Client: The target is a Dabb family protein from Nocardia transvalensis, and the binder is a 64-residue minibinder.

Target sequence: MSTLRQVMLCTWKPGTTQEQIQLVGERLTPDAPVHPGDQKHRIRSRCPVSTPNRSGPRRHAPPPNYDFAIVQDFANQQSYLAYRDHPAHQAIAEECFLPILAQAATIQFQLE

Starting binder: SKKEKLRKIIDELVEELKSFGFNVKEAEVEIKKFGKHAFLSLRARNEDGSIAEVLVDITEILED

Here is the predicted structure of the unmutated complex.
């Protein structure tokens, strides 16, 4: 009936390599378990052309874009918590995601 | 100081949530630790039940 969607926007730490970013996307893509398709993950990498520095001081700089977006759909809050707290997810986060994450902004909301 | 650095980060996160239209008066501030990494979290709920959270890595600040 309703779907819980989480959108996470990330910025990476200085020095992050494309190989590290690619690994995050690959590890966050769900395996094909016995029952595929119960949870859906959509990962979109944006490589925003951040203007790393304009010449001179900036007084009205536009906000920088985020570097990466993760969109995940869950059947409900309980399914989200089970995913979030699952040891396999926590291992992926600790091994490849959190070491390169500088900031994240997450919004979670119900779909029709 | 650590306290001043953390307060500046909290202020920045508050402004970010306000820019998305969330009521930050009842927002929750938390330090979340994951192994060797620590994040400052600010989370708020909107009236429609949506939840927003912003996180900043503060590991180096806590190590100083």
């Amino acid at each position: 009936m309703s779907t819980l969607r989480q959108v996470m926007l990330c910025t990476w730490k200085p020095g992050t390599t494309q190989e590290q970013i690619q690994l995050v996307g690959e590890r966050l893509t769900p395996d094909a378990p016995v029952h595929p398709g119960d949870q859906k993950h959509r990962i979109r990498s944006r490589c925003p052309v951040s203007t790393p520095n304009r010449s001179g001081p900036r007084r009205h700089a536009p906000p920088p874009n985020y570097d990466f977006a993760i969109v995940q759909d869950f059947a409900n809050q309980q399914s989200y918590l089970a995913y979030r707290d699952h040891p396999a997810h926590q291992a992926i986060a600790e091994e490849c995601f959190l070491p390169i994450l500088a900031q994240a902004a997450t919004i979670q909301f119900q779909l029709e | 100081s650590k306290k001043e650095k953390l307060r500046k980060i909290i202020d920045e996160l508050v402004e970010e949530l306000k820019s998305f239209g969330f009521n930050v008066k009842e927002a929750e501030v938390e330090i979340k630790k994951f192994g060797k990494h620590a994040f400052l979290s600010l989370r708020a709920r909107n009236e429609d039940g949506s939840i927003a959270e912003v996180l900043v890595d503060i590991t180096e600040i806590l190590e100083d």

What is the site like?

Consultant: The binder's third strand pairs with the target's strand from A102 to Q108, forming a shared sheet. Nearby, the target offers hydrophobic L98, P99 and L101, along with K13 and Y66. Every structure and outcome here is computed, with no measured affinity behind it.

Client: The first mutant has S50L, A52Q and V56L. Binder S50 grazes target Q108 and F109, A52 grazes target T106 and I107, and V56 rests on target Q103. Do these replacements reduce predicted affinity?

Consultant: Yes, it seems to fall sharply, and no reliable complex emerges. Larger side chains along the pairing strand may crowd the target, though no single replacement can be blamed.

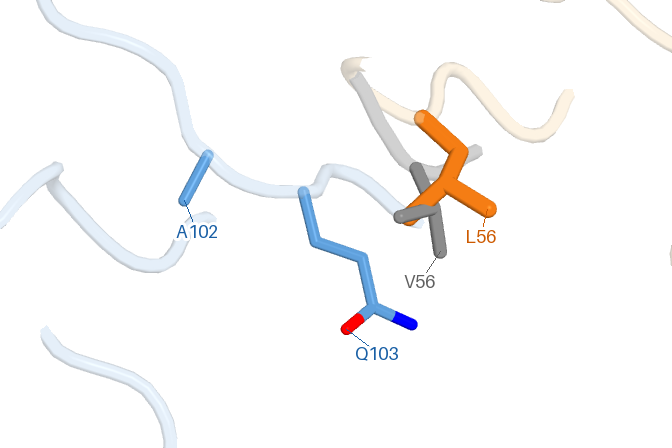
V56L beside target A102 and Q103, with the old side chain gray, the new one orange and target residues blue. Only one of the repeated predictions is pictured each time, with dashes for its possible hydrogen bonds; the text counts only contacts that most of the models share.

Client: Next are A52V and E53K. Binder A52 brushes target T106 and I107, while E53 makes a backbone hydrogen bond with T106. Real talk, is this bad news for binding?

Consultant: Yes, predicted binding suffers badly, leaving no trustworthy arrangement. Lysine retains the backbone groups for pairing, so I suspect the charge reversal or the added bulk at 52.

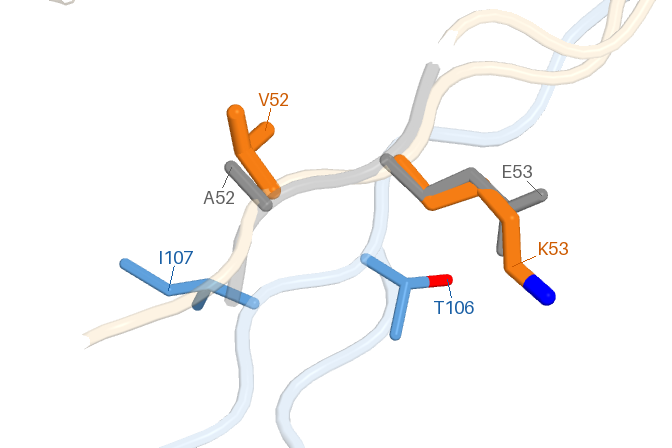
E53K and A52V near target T106 and I107.

Client: Binder E16 hydrogen-bonds to target Y66, F22 lies against target I107, and F34 against target L98. Is E16Y with F22E and F34V an upgrade?

Consultant: No, it's a large predicted downgrade, without a dependable binding mode. Putting a charge beside I107 and shrinking the side chain at L98 could both cost hydrophobic contact.

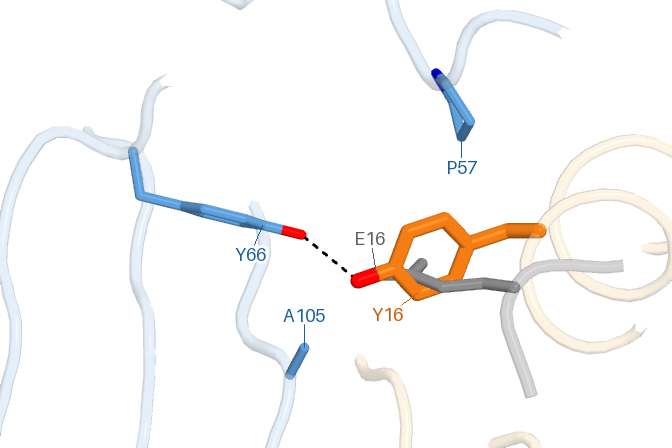
E16Y with target P57, Y66 and A105.

Client: Binder F34 and F39 meet target L98, and F39 also reaches L101. Binder D57 forms a salt bridge with target K13 and a backbone bond with A102. Before I order F34M, F39L and D57E together, do they hurt binding?

Consultant: Yes, severely in the prediction, which cannot place the binder reliably. Losing both rings may thin the hydrophobic patch, and the longer glutamate may fit K13 poorly.

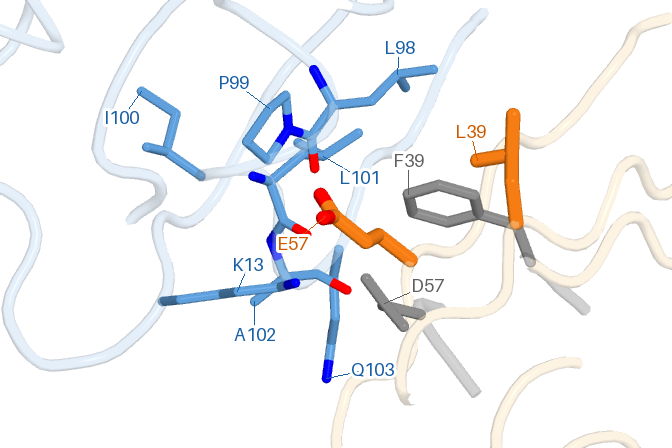
D57E and F39L overlaid on the earlier design's pose, near target K13 and L98 through Q103.

Client: Binder H37 sits against target L98 and P99, and V54 against target A105. Choose one label for H37Y with V54K: beneficial, detrimental or neutral.

Consultant: Beneficial, as predicted, so this becomes the best design so far. Y37 keeps the same partners, perhaps covering them better with its larger ring. K54 stays against A105 and adds a hydrogen bond to target Y66. Either could be responsible.

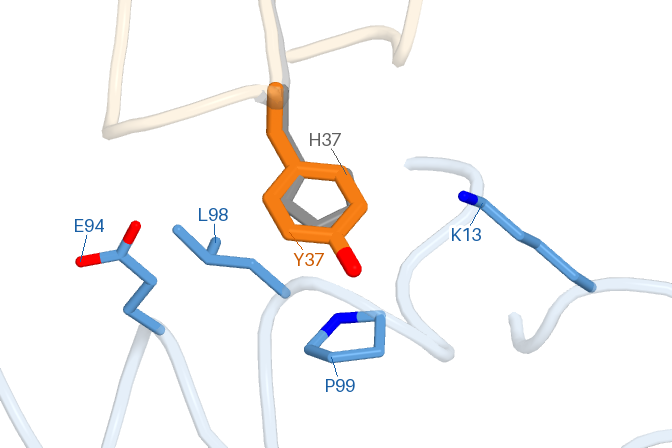
H37Y with target K13, E94, L98 and P99.

Client: Does K54V, reversing the replacement that touches target Y66 and A105, strengthen binding?

Consultant: Yes, predicted binding strengthens, and we keep it. V54 gives up the hydrogen bond but holds A105, which binder F20 now touches too. Valine favors strands and probably suits this small hydrophobic spot. Only H37Y now differs from the start, so it earns credit for the earlier gain.

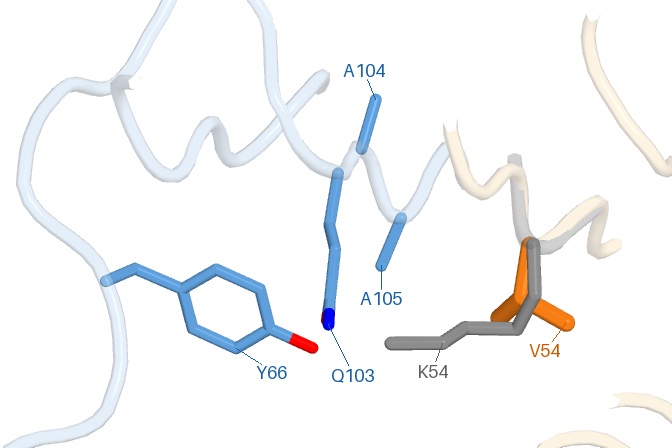
K54V among target Y66, Q103, A104 and A105.

Client: Binder K36 only skims target E94, and A52 skims target T106 and I107. Do K36H and A52L reduce affinity?

Consultant: Yes, predicted affinity decreases. H36 has no lasting target contact. L52 settles against I107, but binder F20 and V54 both lose target A105. The leucine may wedge the surfaces apart, though losing the positive charge near E94 could also matter.

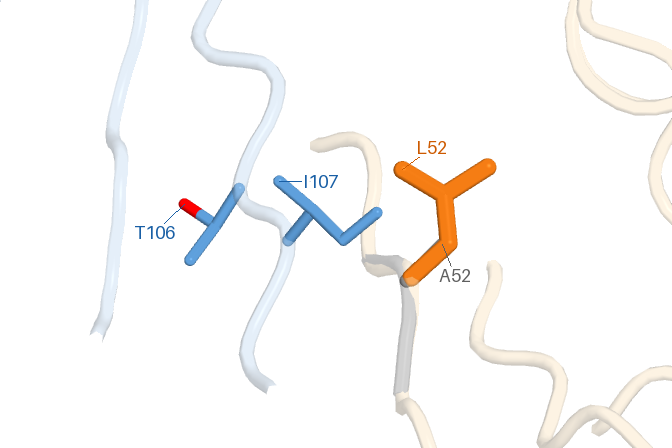
A52L beside target T106 and I107.

Client: Now S50T, E53I, V56I and D57S. In the best design so far, S50 touches target F109, E53 pairs with target T106, V56 meets target Q103, and D57 holds target K13 and A102. Is this mutant bad news?

Consultant: Yes, predicted binding suffers greatly, with no credible complex. Serine cannot form the salt bridge to K13, a plausible cause among several.

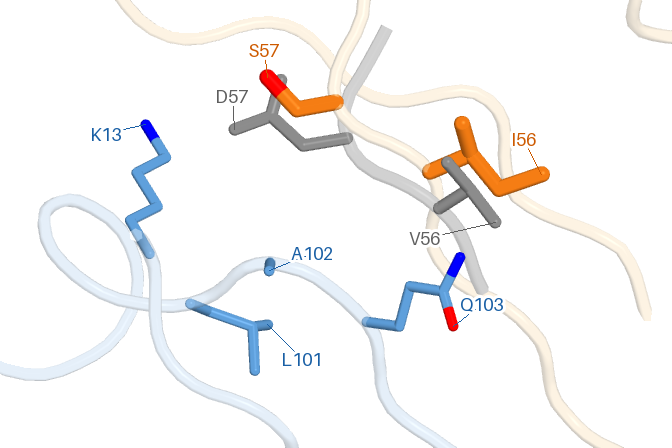
D57S and V56I near target K13, L101, A102 and Q103.

Client: Is V56T alone an upgrade, where the valine leans on target Q103?

Consultant: No, it's a sideways move in the prediction, so valine stays. Threonine still leans on Q103, and its similar branched shape probably explains the tolerance.

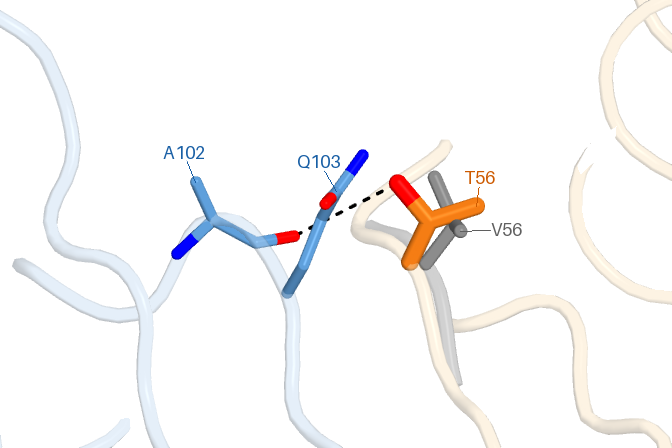
V56T beside target A102 and Q103.

Client: Binder K36 brushes target E94, Y37 covers target L98 and P99, and E53 pairs with target T106. Before I order K36Y, Y37H and E53D, do they hurt binding?

Consultant: Yes, predicted binding drops steeply, and no convincing fit remains. The helpful tyrosine at 37 is gone, but the starting design docks with histidine, so the others probably contribute. Aspartate is a poor strand former.

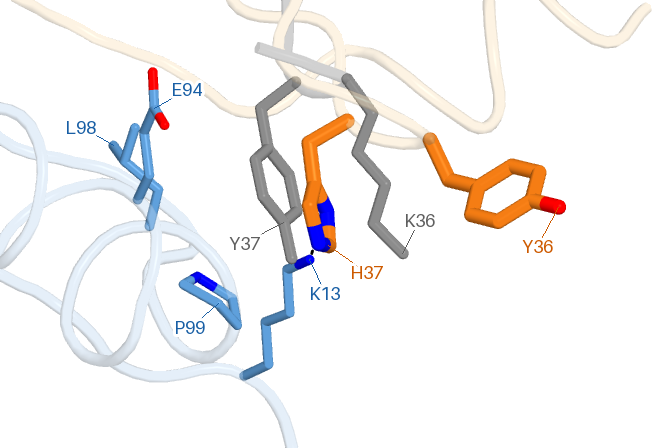
Y37H and K36Y with target K13, E94, L98 and P99.

Client: Binder I51 and E53 make backbone bonds with target Q108 and T106, while V54 and V56 touch target A105 and Q103, respectively. Which label fits I51Y, E53Y, V54F and V56Y together?

Consultant: Detrimental, heavily so in the prediction, which finds no secure placement. So many rings may keep the strands from approaching closely enough to pair.

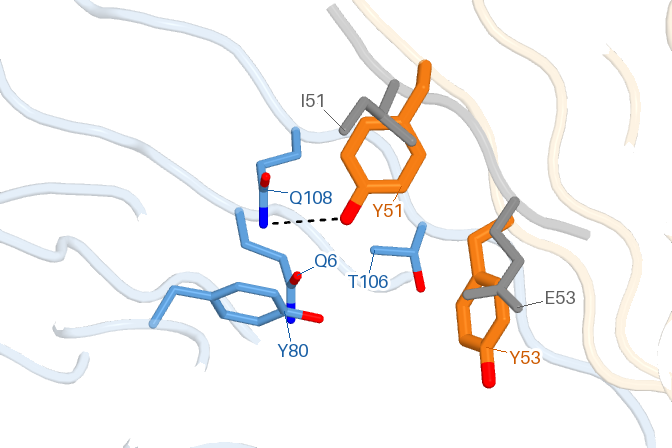
I51Y and E53Y near target Q6, Y80, T106 and Q108.

Client: Binder V24 and E30 have no steady target partner. L55 touches target A104 and bonds to its backbone, and V56 meets target Q103. Do V24T, E30S, L55K and V56T strengthen binding?

Consultant: Yes, in the prediction, and all are carried forward. K55 and T56 preserve those contacts, T24 and S30 stay clear of the target, and binder F20 gains target Y66. V56T alone is neutral, so the others or the combination probably matter, but the contacts don't single out a cause.

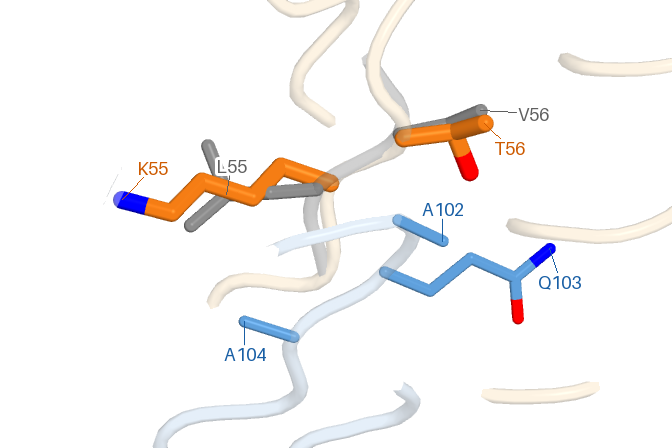
L55K and V56T along target A102, Q103 and A104.

Client: Binder E53 pairs with target T106, T56 touches target Q103, and D57 holds target K13 and A102. Do E53Y, T56M and D57L reduce affinity?

Consultant: Yes, predicted affinity plunges, and the docking becomes unreliable. Leucine cannot offer K13 a countercharge, and extra bulk along the strand may add to the loss.

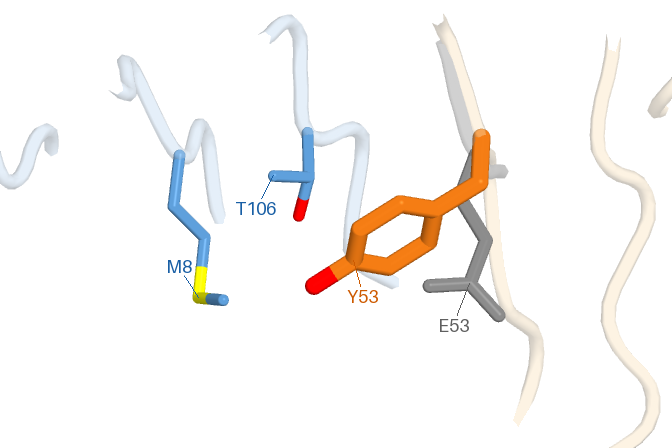
E53Y overlaid on the earlier design's pose, near target M8 and T106.

Client: Binder F20 nestles among target L9, Y66, A105 and I107, while S50 touches target F109. Are F20Y and S50T bad news?

Consultant: Yes, predicted binding suffers. T50 keeps F109 and adds I107, but Y20 only grazes Y66 and A105, losing L9 and I107. Its hydroxyl probably fits this largely hydrophobic pocket poorly, although neither replacement appears alone.

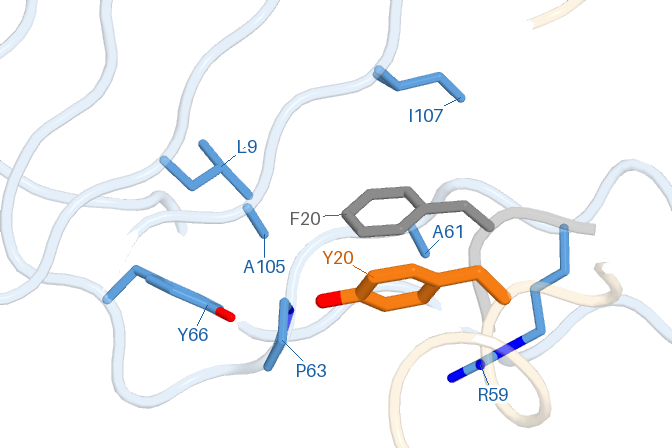
F20Y with target L9, R59, A61, P63, Y66, A105 and I107.

Client: Binder L13, L17 and N23 make no steady target contact. Is L13E with L17I and N23S an upgrade?

Consultant: Yes, a predicted upgrade, and the new best design so far. The new residues also stay off the target, yet the interface shifts. Binder E16 now lies against target Y66, V54 reaches target Q103, and T56 trades its packing against Q103 for a hydrogen bond. Binder F20 loses Y66, and K55 no longer nestles against target A104. The effect is presumably indirect, perhaps through the seating of the binder's helix.

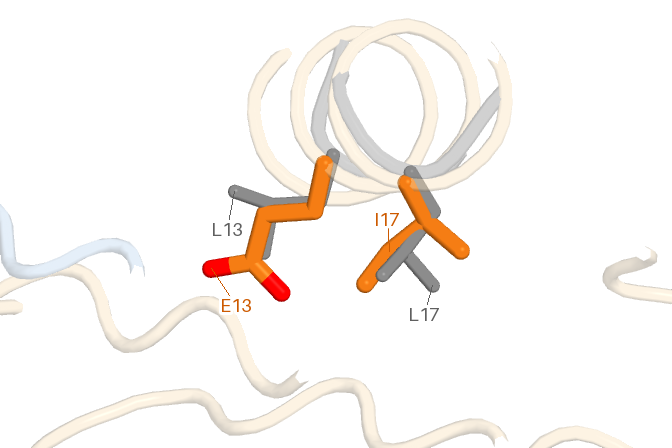
L13E and L17I, with no target residue close enough to be drawn.

Client: Binder F39 touches target L98 and L101. Before I order F39L, does it hurt binding?

Consultant: No, it's predicted to be essentially neutral, and phenylalanine stays. Leucine loses L101 but keeps L98, which apparently suffices. That makes F34M or D57E likelier culprits in the earlier mutant containing F39L, though the background differs.

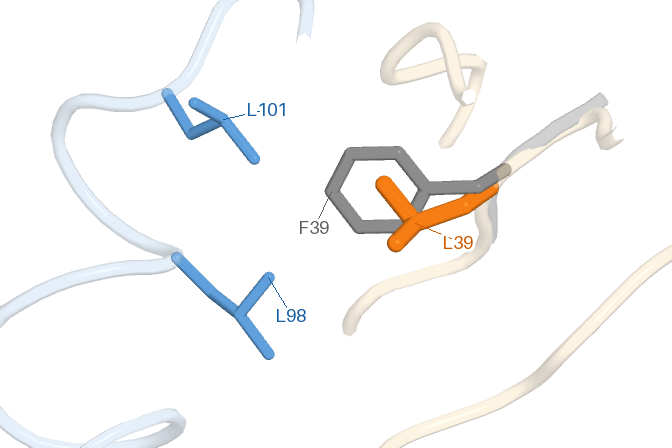
F39L beside target L98 and L101.

Client: Which design is best overall?

Consultant: The one carrying L13E, L17I, N23S, V24T, E30S, H37Y, L55K and V56T. It is predicted to bind far better than the start, with a confidently modelled interface.

Final binder: SKKEKLRKIIDEEVEEIKSFGFSTKEAEVSIKKFGKYAFLSLRARNEDGSIAEVKTDITEILED

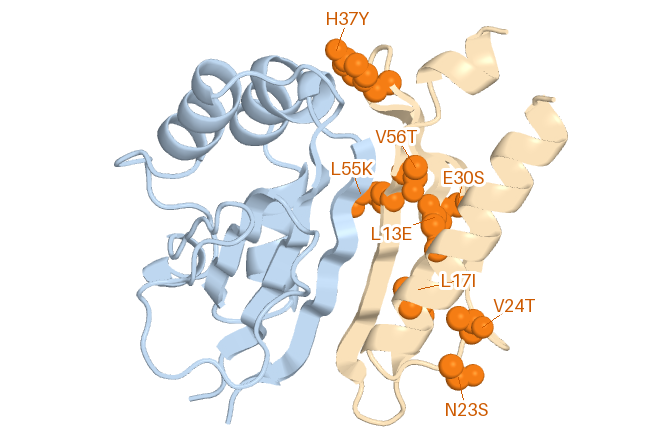
The whole final complex, with the target pale blue, the binder pale orange and side chains that differ from the start as orange spheres.

Client: So what does this target want from a binder?

Consultant: The predictions favor a closely paired strand, with binder positions 51, 53, 55 and 57 making backbone bonds to target Q108, T106, A104 and A102. They favor compact side chains alongside: alanine at 52, valine at 54 over target A105, and valine or threonine at 56 by target Q103. Binder D57 supplies the countercharge for target K13, and E16 hydrogen-bonds to target Y66.

They also favor hydrophobic cover on both flanks. Binder F20 meets target L9, A105 and I107, with F22 also on I107. Binder F34, Y37 and F39 surround target L98, where tyrosine beats histidine at 37 and leucine is tolerated at 39.

The predictions argue against bulk at 52 or 56, added polarity at 20 or 22, and replacing E53 or D57. Those warnings all come from mutants with several replacements, so each is an inference.